The target is DNA replication complex GINS protein PSF2 from Debaryomyces hansenii.

Target sequence: MVLPAHLQNSLMPSEVSFLAENEYITILPRYSMKKLELIGTKVPTLRGMRREKIPIWIAVILKSQDKCNIVPPEWLNLIYLKEKYEEELKQPHKFSVLPWNWLEISKILLNKAADDLSDPTHQLRSIIQDLREIRLVKSRKGLKELNESNIQLDGLSLLEINELRPFVLTVMNKLRQLHESVNTKTDRGTGNDQDDDMYHDVSDNE

Starting minibinder: SQFEEIERQSERVFDLIFDNSPDFLDEAEDLLDDMEDFKENTEDEIADLKRRVGGSKRLKMLLEANQLMLGANRIVYRMIQALIRYKNHQ

All structures and binding effects here are computed predictions, not measurements.

The first mutant makes two edits to the binder, I17F and G54Y. I17, on helix 1, rests against target L158, I161 and N162, while loop residue G54 has no lasting partner. By the model, binding is about as likely as before, so the start remains the working design. The binder shifts, F17 keeps only target L158, and Y54 meets target Y199. Gains and losses may cancel.

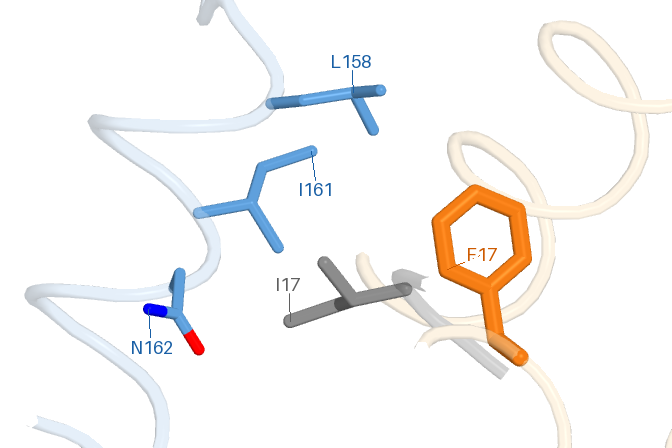
I17F near target L158, I161 and N162, with the old side chain gray, the new one orange and target residues blue. The close-ups each come from a single predicted structure, whose polar contacts are dashed; a bond that most other predictions lack is treated as absent in the text.

Next comes G71W, at a helix 3 glycine that grazes target L146. The edit is computed to be strongly unfavorable and is dropped. The binder can no longer be placed reliably, probably because a bulky indole cannot fit where the helix runs close to the target.

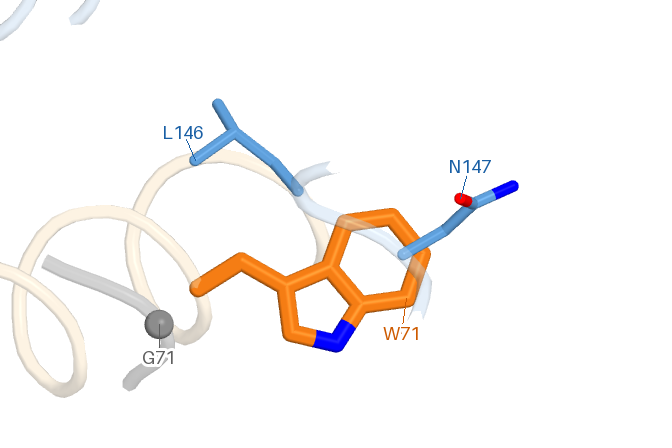
G71W beside target L146 and N147.

M79D and A82M change helix 3 together. Both original residues touch target L153, and M79 also reaches target V168. This mutant is far less likely to bind, by the model, and is set aside with no trustworthy pose. Burying a charge among hydrophobic side chains is a plausible cause, but so is crowding from the new methionine.

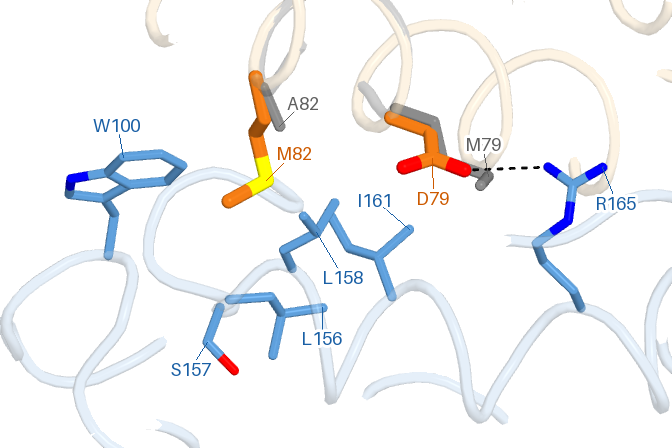
M79D and A82M, with the old binder overlaid on the new pose, near target W100, L158, I161 and R165.

K57N replaces a helix 3 lysine that makes no consistent target contact. It is computed to be roughly neutral and is not kept. In a shifted pose, N57 hydrogen-bonds to target H200, D201 and S203, while contacts elsewhere with target W100, L153 and L158 are lost. Polar bonds near the target's chain end may be worth little, or may only offset those losses.

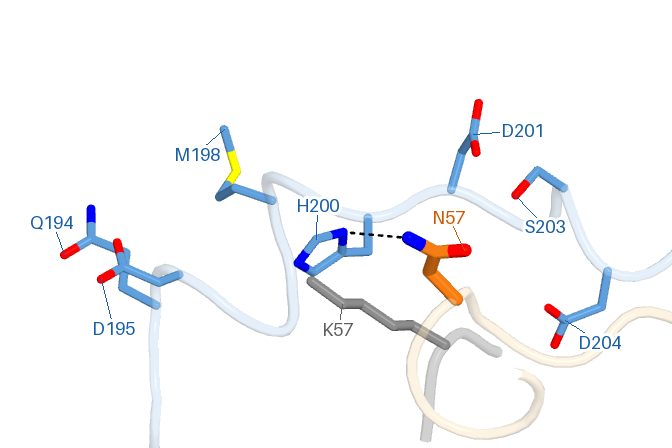
K57N with target M198, H200, D201 and S203.

In F18E, the residue replaced is a helix 1 phenylalanine lying against target V16. The modelled chance of binding hardly moves, and F18 stays. E18 forms a salt bridge with target R165, but the binder shifts and its F14 and I17 lose hydrophobic contacts. The ion pair seems only to compensate for the lost packing.

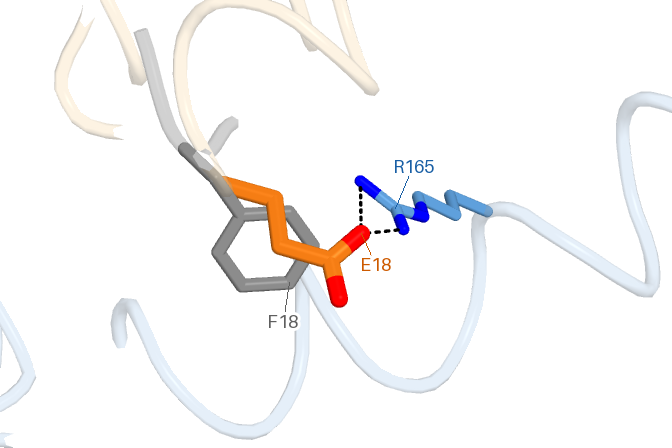
F18E and target R165, with the old binder overlaid on the new pose.

Another mutant pairs F3W with N20Y. On helix 1, F3 contacts target L175 and R176, and loop residue N20 just brushes target L19. The pair is computed to be probably unfavorable, so neither is retained. W3 adds target M172 and Y20 settles against target L19, but binder I17 leaves target L158 and I161. The larger rings may nudge helix 1 out of place.

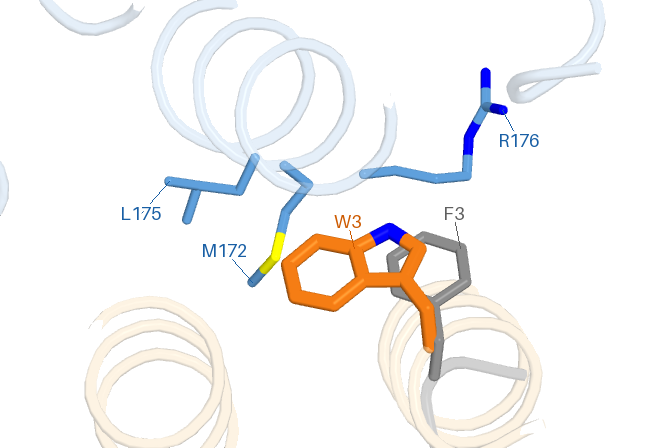
F3W against target M172, L175 and R176.

G55W and R74T alter a loop glycine with no regular partner and a helix 3 arginine that hydrogen-bonds to the backbone of target L146 and S149. By the model, binding becomes much less likely, and the working design stands. No dependable pose emerges. Threonine is probably too short to make the arginine's bonds, although tryptophan could also distort a loop that relies on glycine's flexibility.

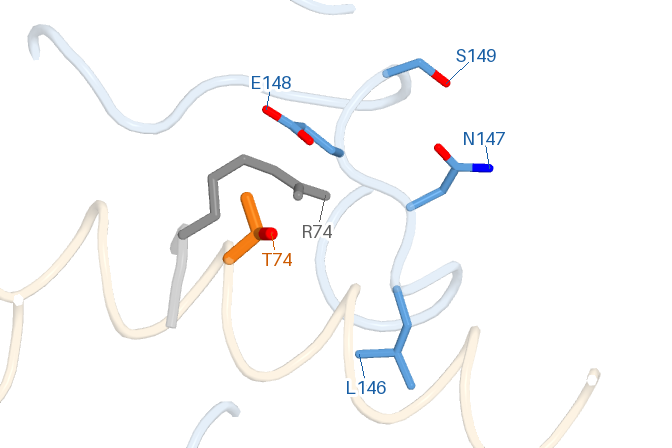
R74T beside target L146, N147, E148 and S149.

I75F edits a helix 3 isoleucine that sits against target L143 and L146. The mutant is more likely to bind, by the model, and becomes the working design. As the pose adjusts, F75 contacts target G142, L143, I151, L153 and V168. The ring appears to fill this hydrophobic pocket more completely than isoleucine does.

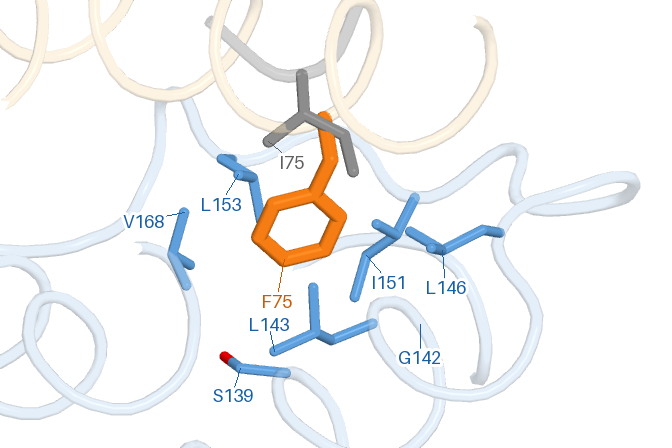
I75F among target G142, L143, L146, I151, L153 and V168.

On that background, A65I changes a helix 3 alanine facing target L178 and H179. The edit is computed to be slightly unfavorable and is left behind. I65 keeps both neighbors and adds target V182, so its own contacts do not explain the result. A branched side chain may be a little cramped here.

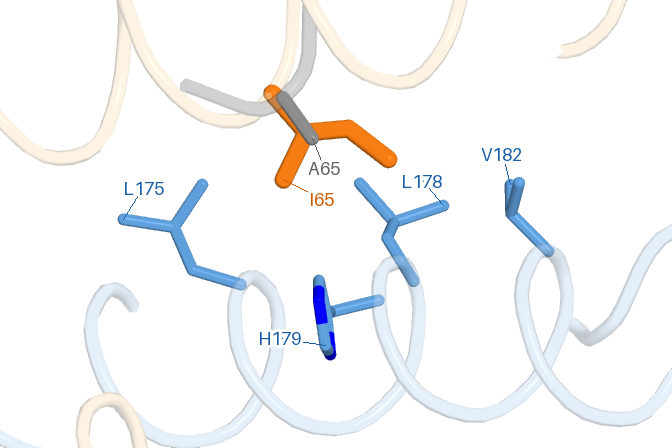
A65I with target L175, L178, H179 and V182.

M69Q and R78Q both lie on helix 3. M69 touches target L175 and H179, while R78 leans on target L153 and hydrogen-bonds to the backbone of target S149 and I151. Together the edits are computed to be favorable, and both join I75F in the working design. Q69 bonds to the target backbone at L175 and Q78 does so at I151 and L153, while binder N66 gains a hydrogen bond to target H179. Glutamine's amide can both donate and accept hydrogen bonds, which may suit these backbone groups, but neither edit can be credited alone.

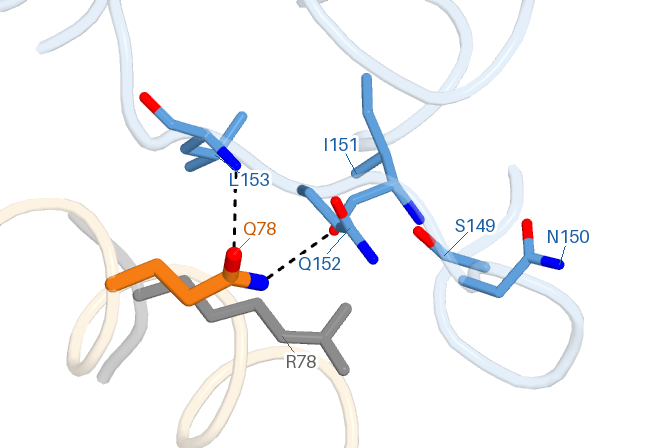
R78Q along target S149, I151, Q152 and L153.

The next mutant combines F18Q and R85K. F18 now lies against target L158 and N162, and R85, on helix 3, against target D154. The model finds binding about equally likely, and neither edit is adopted. Q18 touches target L11 and hydrogen-bonds to target R165, whereas K85 has no stable partner. As with F18E, a polar contact may roughly replace lost packing, though the second edit clouds the comparison.

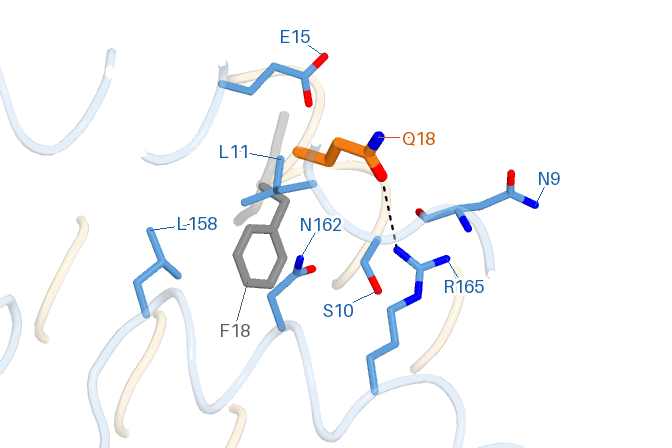
F18Q near target L11, L158, N162 and R165.

A72V enlarges a helix 3 alanine in light contact with target L146 and L175. The computed effect is about neutral, so alanine remains. V72 fits against both residues and target M172, which suggests room for a little more bulk but no clear reward for it.

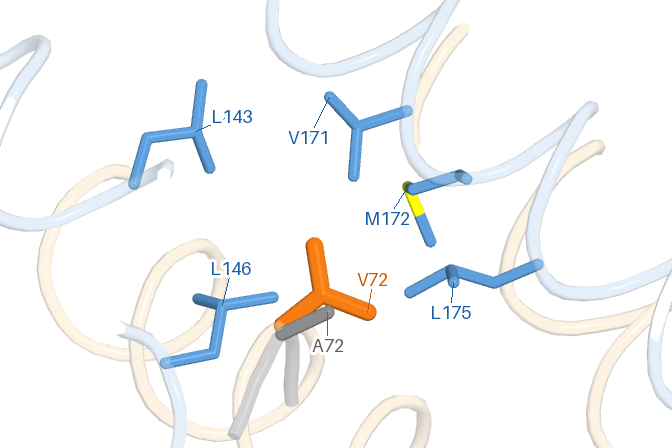
A72V among target L146, M172 and L175.

Y86I replaces a tyrosine near the end of helix 3 that rests on target W100 and L158. Binding is more likely, by the model, and the edit enters the working design. I86 has the same partners, and binder H89 loses its hold on target W100, so the contacts offer no clear explanation. Perhaps a compact nonpolar side chain fits this patch more comfortably.

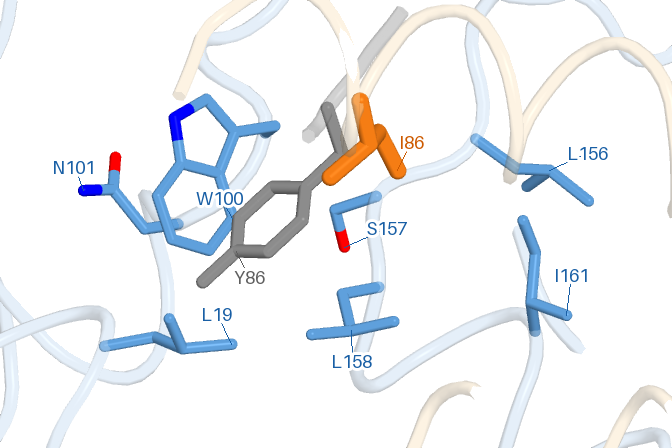
Y86I beside target W100, L156, L158 and I161.

S56Y changes a loop serine that has no persistent contact with the target. It is computed to be highly unfavorable and is discarded. The pose is too uncertain for contacts to explain why, but tyrosine might disturb the loop leading into helix 3.

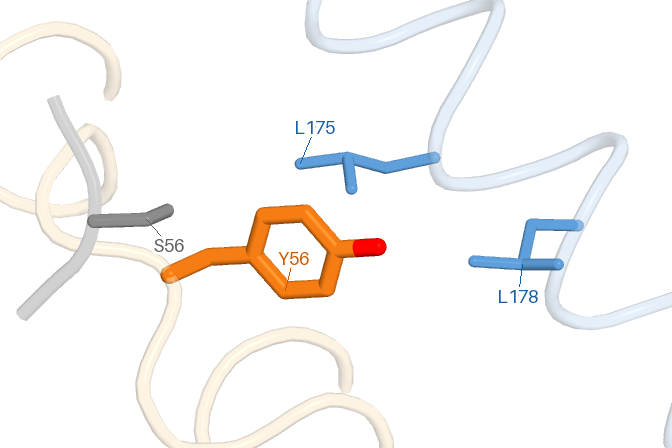
S56Y, with the old binder overlaid on the new pose and target L175 and L178 drawn.

The best design of the series carries M69Q, I75F, R78Q and Y86I. By the model, it is far more likely to bind than the start, and its interface is predicted with confidence.

Final sequence: SQFEEIERQSERVFDLIFDNSPDFLDEAEDLLDDMEDFKENTEDEIADLKRRVGGSKRLKMLLEANQLQLGANRFVYQMIQALIRIKNHQ

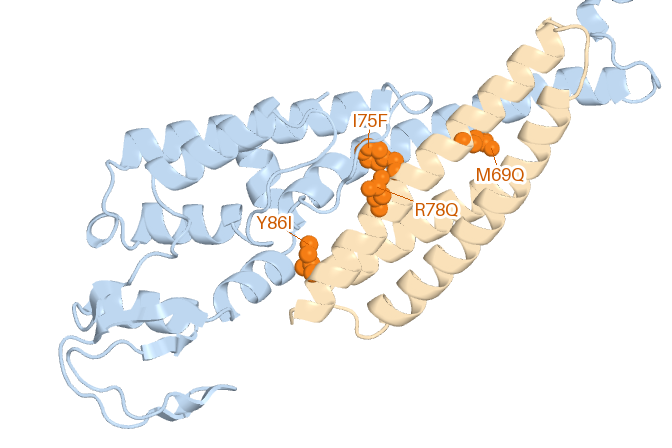
The final complex, with the target pale blue, the binder pale orange and side chains that differ from the start as orange spheres.

Against this target, the predictions favor a helix 3 with well-fitted hydrophobic side chains: an aromatic ring at binder position 75 for the pocket around target L143, I151, L153 and V168, and isoleucine over tyrosine at 86 for target W100 and L158. Between them, a nonpolar residue at 79 probably suits target L164 and V168. The predictions also favor polar side chains that reach the target's backbone, namely the glutamine pair at 69 and 78 and, less certainly, arginine at 74.

Helix 1 completes the modelled interface. Binder F3 lies on target M172 and R176, binder F14 lies on target R165 and L169, and binder E7 and D15 form salt bridges with target R176 and R165, respectively. Binder position 18 accepts aromatic or polar residues.

The predictions favor keeping binder positions 71 and, more mildly, 65 small, while 72 tolerates valine. They argue against tyrosine at loop position 56 and, on the evidence of paired edits only, against aspartate at 79 with methionine at 82, or tryptophan at 55 with threonine at 74. Added contacts with the target's C-terminal stretch bring no net predicted benefit in these mutants.